The target is a prolyl 4-hydroxylase alpha subunit Fe(2+) 2OG dioxygenase domain-containing protein from Pseudomonadota, or possibly one domain of it: MIRSFYVIDDFLQDPHQLRNLALQQEYPEYEETPQFPGRNSKHRQIINGLDRRISEIVGEPLVPTDGTSYAKFRLALEGDKGTSSVHIDNAHWTAILYLTLPEHCQDGTHFFRHIPTNTDRAPYFRHEYEKYGSSDAQELLDMTVNRDSNDPSKWEKIMTVPMRFNRLLLVRPQHWHDAGLSFGDSVKNGRLVYLSFFNHASAGPSGTGQSGTGQSGTGQSGTGQ

The starting binder is a 122-residue nanobody: QVQLQESGGGSVQAGGSLKLSCAASGRTLSTYVVGWFRQAPGQDREFVATIASSGSTKYADSVKGRFTISRDNAKNTGYLQMNSLKPEDTAVYYCAAGKFVLGPSAEYFDYWGQGTQVTVSS

Backbone model:
Amino acid sequence: MIRSFYVIDDFLQDPHQLRNLALQQEYPEYEETPQFPGRNSKHRQIINGLDRRISEIVGEPLVPTDGTSYAKFRLALEGDKGTSSVHIDNAHWTAILYLTLPEHCQDGTHFFRHIPTNTDRAPYFRHEYEKYGSSDAQELLDMTVNRDSNDPSKWEKIMTVPMRFNRLLLVRPQHWHDAGLSFGDSVKNGRLVYLSFFNHASAGPSGTGQSGTGQSGTGQSGTGQ
Amino acid sequence: QVQLQESGGGSVQAGGSLKLSCAASGRTLSTYVVGWFRQAPGQDREFVATIASSGSTKYADSVKGRFTISRDNAKNTGYLQMNSLKPEDTAVYYCAAGKFVLGPSAEYFDYWGQGTQVTVSS
Repeated sequence: MIRSFYVIDDFLQDPHQLRNLALQQEYPEYEETPQFPGRNSKHRQIINGLDRRISEIVGEPLVPTDGTSYAKFRLALEGDKGTSSVHIDNAHWTAILYLTLPEHCQDGTHFFRHIPTNTDRAPYFRHEYEKYGSSDAQELLDMTVNRDSNDPSKWEKIMTVPMRFNRLLLVRPQHWHDAGLSFGDSVKNGRLVYLSFFNHASAGPSGTGQSGTGQSGTGQSGTGQ
Repeated sequence: QVQLQESGGGSVQAGGSLKLSCAASGRTLSTYVVGWFRQAPGQDREFVATIASSGSTKYADSVKGRFTISRDNAKNTGYLQMNSLKPEDTAVYYCAAGKFVLGPSAEYFDYWGQGTQVTVSS
């Protein structure tokens, strides 16, 4: 049995503690337009027991993914730009905890069908590649999400997980997705999330599985959730 | 570091009341979730109640309506008022404190007291 999405409300007992910390972080501007709208906090904030709790929810042994925005806040504001829109993350599970206050919550995380291939995700297994018309993982991504990321005519929105204060979204990040609307003019009223990324423990923190490289969320501007 | 010391335990007849205290030192509790857990012999540690820094509370179903958790940030102390006590409430009661607590599980709490015995005789 494969589960792809979990939506868990009221995740923290006291979400204002984490939000207040997020309000106090530095969010360095990038020198050039980043891959995804917004900016990460300079420092990580580790939450005791989070990795174990998420492993229990999904029923898999998980470890943090190296080279990602694991345990960072991300702030996206109105007018923020990125070079990419629809993407995947280079992880086994992505965790998004929404920290925008209820009166400011707008939109949410969007999921898409890729019209040219009639798929809702990048492949998990090599035997699926034929469906995409490629035998090479990088070529497959270059012919799908890397080529079509910013072309709305190639994507049909099939689901939105609405933003809600203290909602945890867990997703298999091979599903074609974007972060939705960027809004507000400060950390107080903008799109504010806490991000974590996980690999299966058997793959280890640097393992990437079957997915190739591409529009993944790794690096300084890479995990645009 | 937060150090926690429970007090107020003891023996009481069924139907009686006790008030437990959890005095903290080292750091203020004001930014922590405070919790009470209990452990009967041969059992796992069981959630009893939590109180967030905001004052929001949660209770185990077995104690709802009988137990009240509170805090006094000025005294750096948490409390558990236990009314209508039953023999099945007999346990060692532990105070706990944590940040960013994910739920009513002991693993989400960072600091623990040594425990105080509560014995309820029929």

The site combines target loop residues F11 to D14 and I47 to G49 with helical residues, including Q17, L18, R52 and R53. The nanobody meets Q13 and D14 with CDR2 and Q17 with CDR1, while CDR3 reaches across the site. Numbering runs sequentially along each chain, without an antibody scheme.

All structures and effects here come from computation, not from experiment. Each round makes substitutions in the template, the best binder so far, and is compared with it.

## Round 1: S56D, F100V, V101R

Binder S56 only grazes target Q13. In CDR3, F100 rests against target Q17, L18, Q45 and I47 and makes a backbone hydrogen bond to Q17, while V101 pairs its backbone with that of Q13. When it comes to S56D, F100V and V101R, predicted binding gets worse, and the template stays.

The variant has no reliable modelled placement. Valine may cover too little of the hydrophobic patch at target L18 and I47, though either new charge could also be responsible.

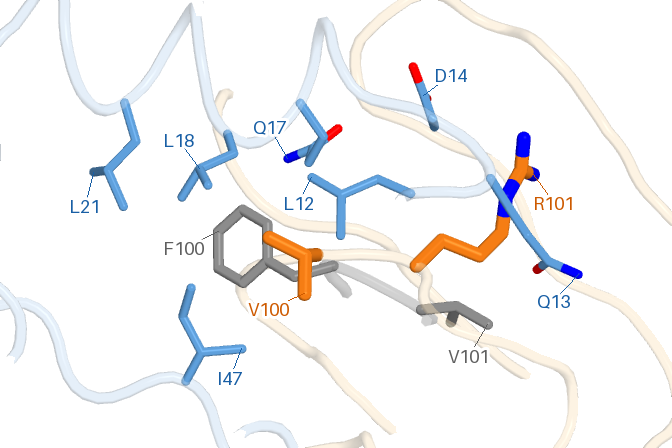
F100V and V101R, with old side chains in gray, new ones in orange, and target residues including Q13, L18 and I47 in blue. Dashes in these pictures mark polar contacts in a single prediction; the description keeps to bonds found in a majority of the models.

## Round 2: V33T, L102V

V33 in CDR1 brushes target Q13, D14 and Q17, and L102 in CDR3 nestles against target F11, L12, L50 and R53. Introduce V33T and L102V and what you get is a decline in predicted binding.

One substitution adds a hydroxyl and the other shortens a hydrophobic side chain, but without a trustworthy pose, contacts cannot explain the result. The template is unchanged.

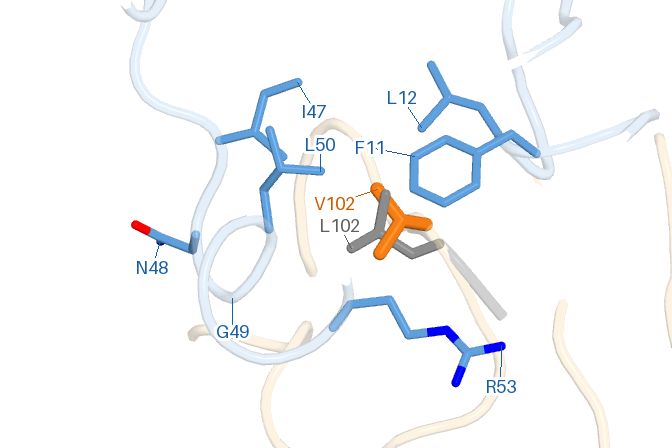
L102V near target F11, L12, L50 and R53.

## Round 3: V33S, T50S, D110L

Binder V33 has only marginal contact, but T50 hydrogen-bonds to target Q13, and binder D110 to target N48. Binding-wise, the V33S, T50S, D110L variant is predicted to be impaired, so it is dropped.

Its new contacts are uncertain. A leucine side chain cannot hydrogen-bond as aspartate does, which makes the link to N48 one plausible loss.

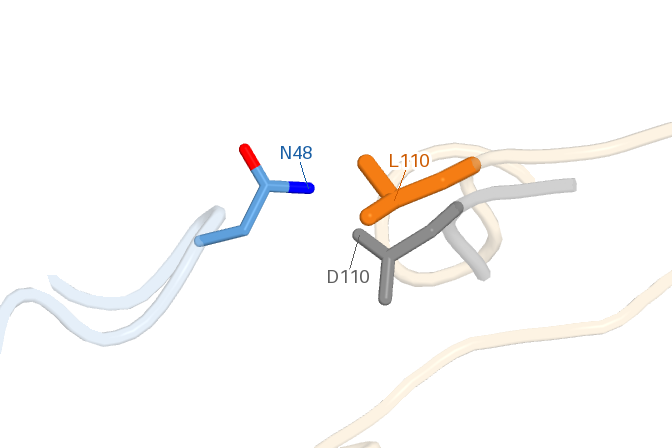
D110L beside target N48.

## Round 4: S54R, S56E, F100S

The CDR2 serines S54 and S56 skim target D14 and Q13 respectively, while binder F100 covers the patch around target L18. With S54R, S56E and F100S applied, binding is expected to be reduced, and the starting design remains the template.

No convincing complex emerges. A small, polar serine is probably a poor replacement for an aromatic ring, although the CDR2 charges may contribute.

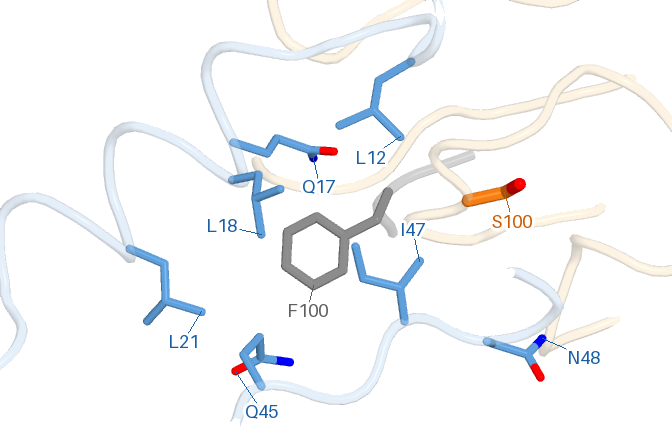
F100S overlaid on the template's pose, near target Q17, L18 and I47.

## Round 5: L102V, Y108T

Both CDR3 residues lean on target R53, with L102 also meeting target F11, L12 and L50, and Y108 meeting target G49. When it comes to L102V with Y108T, predicted binding gets better. This becomes the template.

V102 keeps F11 and R53, and T108 keeps G49. Binder S53 gains a hydrogen bond to target Q17, while backbone hydrogen bonds disappear from binder T31 and F100 to Q17 and from S53 to target D14. Smaller side chains may let the loop settle differently. L102V also appeared in round 2's decline, so its partner substitution seems to matter.

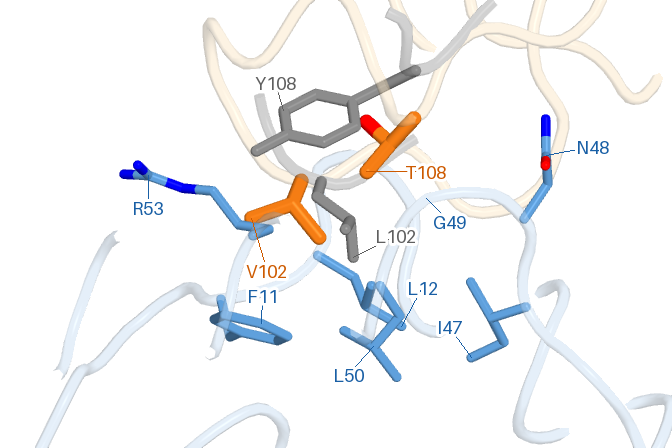
L102V and Y108T near target F11, G49 and R53.

## Round 6: V102P, P104R, T108Y

Binder V102 touches target F11 and R53, binder P104 has no lasting partner, and T108 sits on target G49. Introduce V102P, P104R and T108Y and what you get is a steep decline in predicted binding. The template stands.

The variant cannot be placed with confidence. Proline restricts the backbone, so adding one and removing another could reshape CDR3.

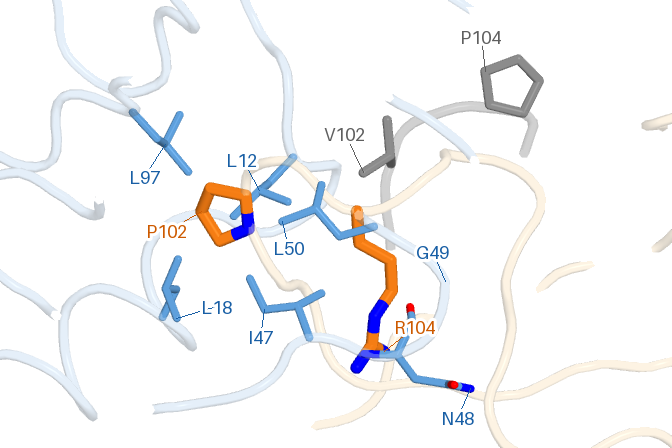
V102P and P104R overlaid on the template's pose, with target L12, I47 and L50.

## Round 7: K99L, S105R, T108Y

In CDR3, K99 lightly touches target Q17, S105 just reaches target R53, and T108 contacts target G49. Binding-wise, the K99L, S105R, T108Y variant is computed to be severely impaired and is set aside.

No dependable pose is available. Arginine at 105 might repel target R53, and tyrosine at 108 may undo the fit gained in round 5.

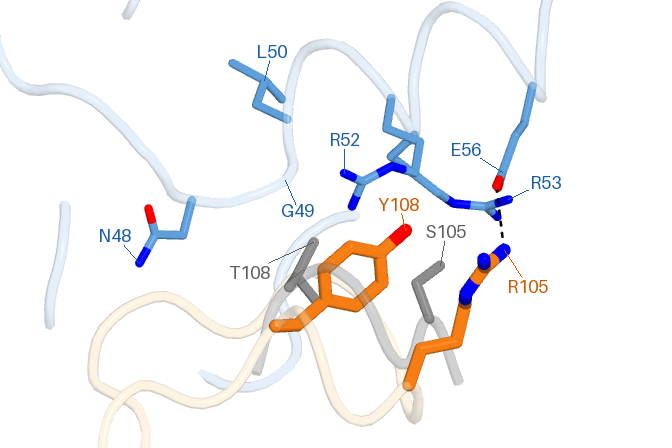
T108Y and S105R near target G49, R52 and R53.

## Round 8: A52F, S105T

A52 in CDR2 sits against target D14, and binder S105 is at the fringe of target R53. With A52F and S105T applied, binding is expected to be greatly reduced. Neither is kept.

The binding geometry is unresolved, but a phenyl ring may not fit where a methyl group meets the target's loop.

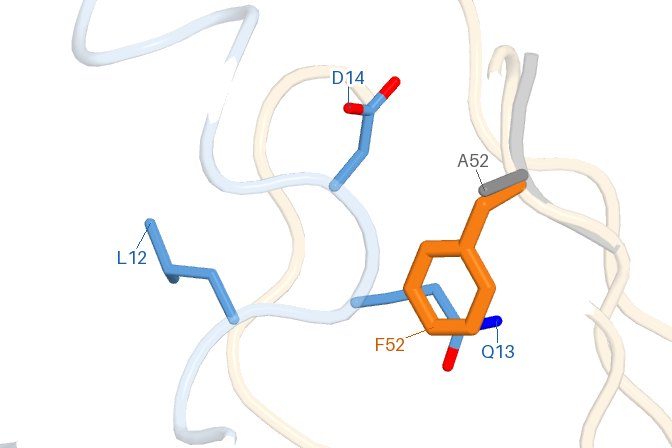
A52F overlaid on the template's pose, beside target L12, Q13 and D14.

## Round 9: T31N, A52K, T108Y

Binder T31 grazes target Q17, while binder A52 and T108 rest on target D14 and G49 respectively. When it comes to T31N, A52K and T108Y, predicted binding gets much worse, and the template holds.

Lysine could in principle pair with D14, but there is no credible pose to show it. Extra bulk at 52 or 108 is a possible cause.

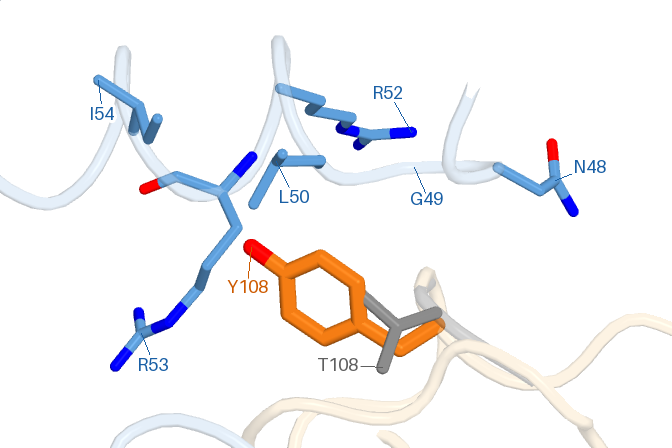
T108Y overlaid on the template's pose, near target G49, R52 and R53.

## Round 10: S53L, T108D

Binder S53 hydrogen-bonds to target D14 and Q17, and binder T108 lies against target G49. Introduce S53L and T108D and you get a large drop in modelled binding, so both are discarded.

The new contacts cannot be read reliably. Leucine would put a greasy side chain among polar partners, and aspartate may be costly to shield from water against G49.

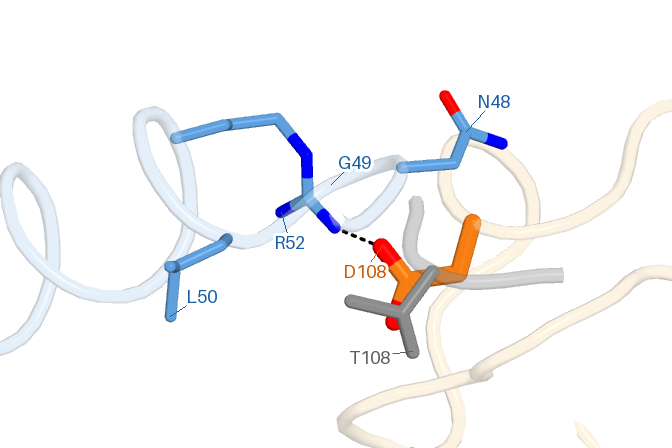
T108D near target N48, G49, L50 and R52.

## Round 11: T31N, S105H

Binder T31 and S105 make only glancing contact with target Q17 and R53 respectively. Binding-wise, the T31N, S105H variant is predicted to be improved, and it becomes the template.

N31 now rests against Q17, and H105 both lies against R53 and hydrogen-bonds to it. Neutral histidine offers arginine a flat ring and an acceptor nitrogen, which may explain the gain, though either substitution could contribute.

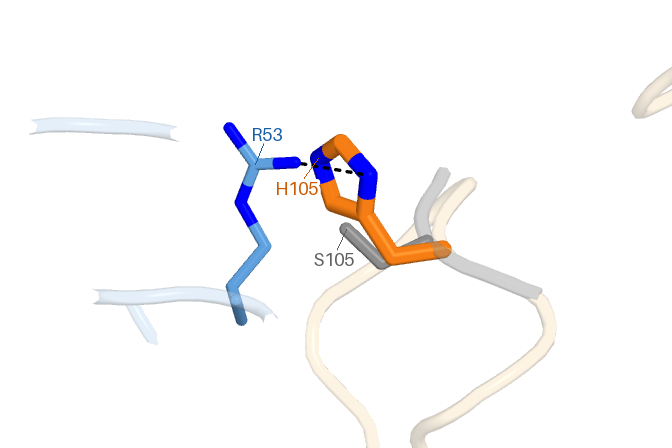
S105H beside target R53.

## Round 12: N31K, F100L, T108Q

Binder N31 meets target Q17, F100 covers target Q17, L18 and I47, and T108 touches target G49. With N31K, F100L and T108Q applied, binding is expected to be sharply reduced. The template stays.

The complex is too uncertain to interpret. Leucine keeps position 100 hydrophobic, so the ring's shape may matter, but the longer side chains at 31 and 108 are also suspects.

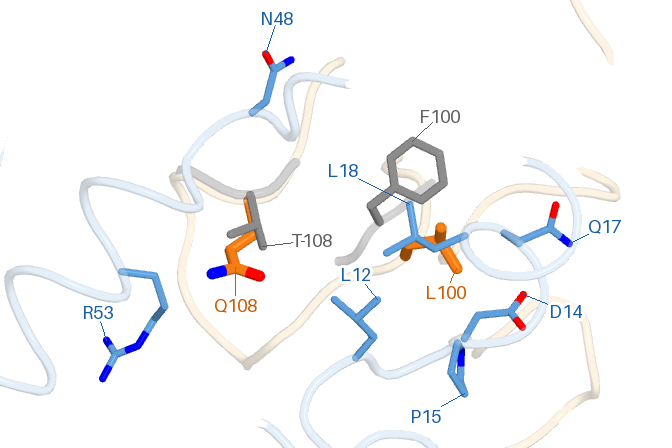
F100L and T108Q overlaid on the template's pose, with target Q17, L18, N48 and R53.

## Round 13: I51V, S56D, E107V

Binder I51 skims target Q13, to which S56 by now makes a backbone hydrogen bond. Binder E107 lies against target G49 and R52, close to the like charge of target E56. When it comes to I51V, S56D and E107V, predicted binding gets far worse, and none is carried forward.

No clear pose results. Any relief from E56 may be outweighed by losing attraction to R52, or by placing aspartate near target D14.

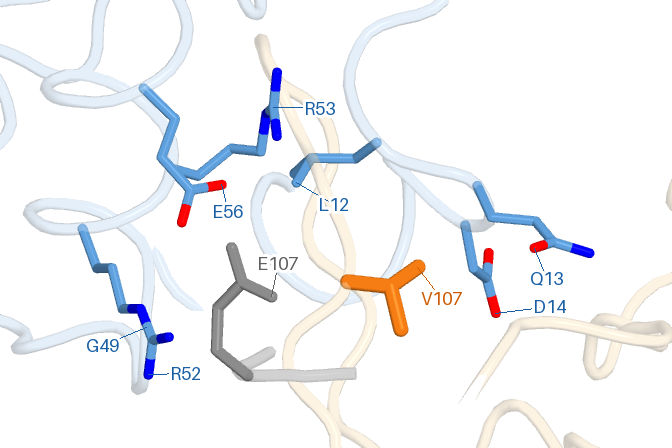
E107V overlaid on the template's pose, with target G49, R52 and E56.

## Round 14: K99T, V101L

Binder K99 brushes target D14 and Q17, and binder V101 bonds backbone to backbone with target Q13. Introduce K99T and V101L and what you get is a major decline in computed binding. The template is retained.

With no reliable placement, the cause is open. Leucine could crowd the backbone pairing, or the lysine's charge may have been useful near D14.

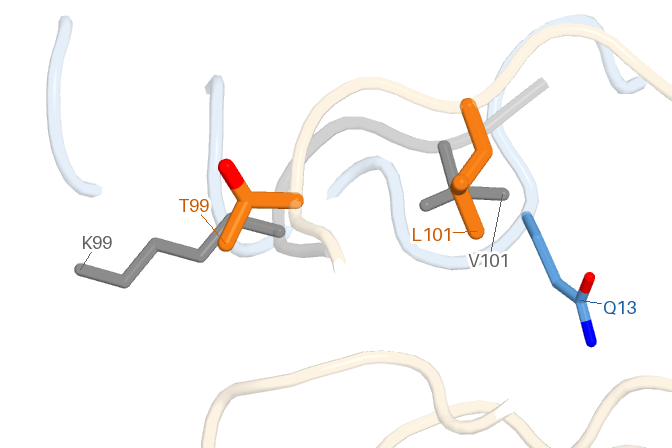
V101L and K99T overlaid on the template's pose, beside target Q13.

## Round 15: S56L, F100W

Binder S56 has its backbone hydrogen bond to target Q13, and F100 sits on target Q17, L18 and I47. Binding-wise, the S56L, F100W variant is predicted to be heavily impaired and is left behind.

Its contacts remain undefined. Tryptophan is aromatic but may be too large for this patch, and leucine may suit the polar surroundings of Q13 poorly.

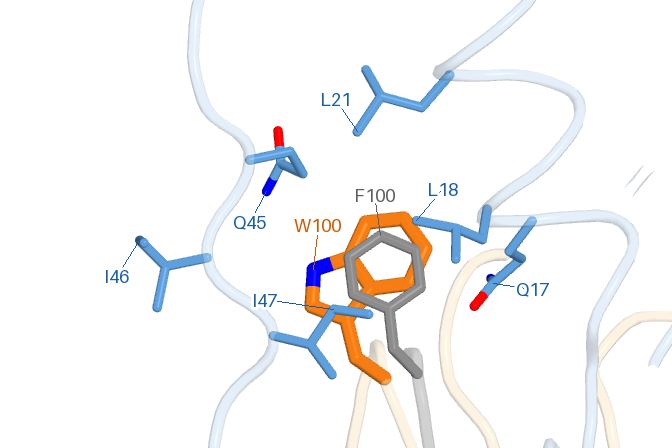
F100W near target Q17, L18, L21 and I47.

## Round 16: N31T, V33T, S53G

Binder N31 rests on target Q17, V33 grazes target Q13 and D14, and binder S53 hydrogen-bonds to D14. With N31T, V33T and S53G applied, binding is expected to be enhanced, making this the template.

The restored T31 still meets Q17, and both T33 and binder V101 now press against Q13. G53 gives up the hydrogen bond to D14. Closer packing around Q13 may more than repay that loss, although no substitution is isolated, and V33T was also part of round 2's decline.

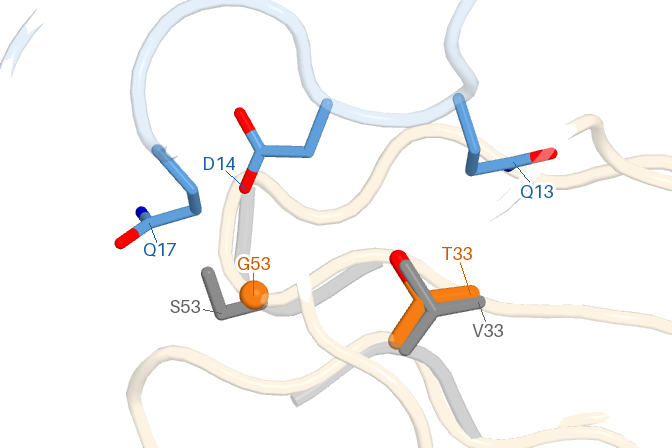
V33T and S53G near target Q13, D14 and Q17.

## What this target wants

The best design overall comes from round 16 and carries V33T, S53G, L102V, S105H and Y108T. Its interface is modelled with confidence, and it is predicted to bind far better than the start.

Its sequence is: QVQLQESGGGSVQAGGSLKLSCAASGRTLSTYTVGWFRQAPGQDREFVATIAGSGSTKYADSVKGRFTISRDNAKNTGYLQMNSLKPEDTAVYYCAAGKFVVGPHAETFDYWGQGTQVTVSS

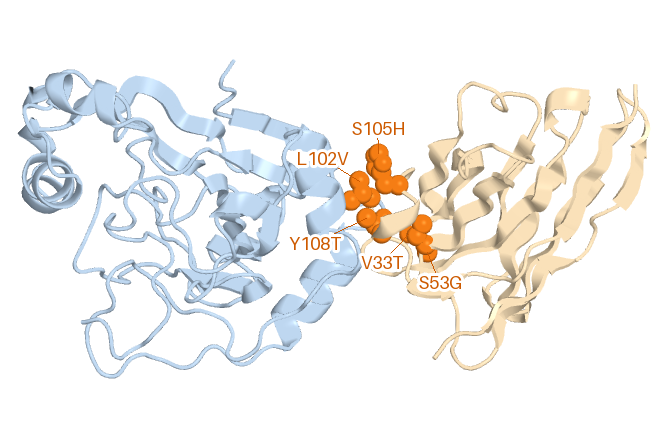
The final complex, with the target in pale blue, the binder in pale orange, and side chains that differ from the start as orange spheres.

The predictions favor a binder that closely surrounds target Q13. Binder T50 hydrogen-bonds to it, S56 and V101 add backbone hydrogen bonds, and T33, K58 and V101 supply packing. Beside target D14, small residues are favored at binder positions 52 and 53, while either threonine or asparagine at 31 can meet target Q17.

In CDR3, they favor phenylalanine at 100 against target Q17, L18, L21 and I47, and a compact pairing of valine at 102 and threonine at 108 against target F11, R53 and G49. Histidine at 105 offers R53 a hydrogen-bonding ring, glutamate at 107 lies against target R52, and binder F109 adds a backbone hydrogen bond to target N48.

The predictions disfavor variants that replace binder F100, enlarge positions 52, 53, 56, 101 or 108, or shift the proline in CDR3. Every round changes several residues together, so these are cautions about combinations, and the cost of any single substitution remains an inference.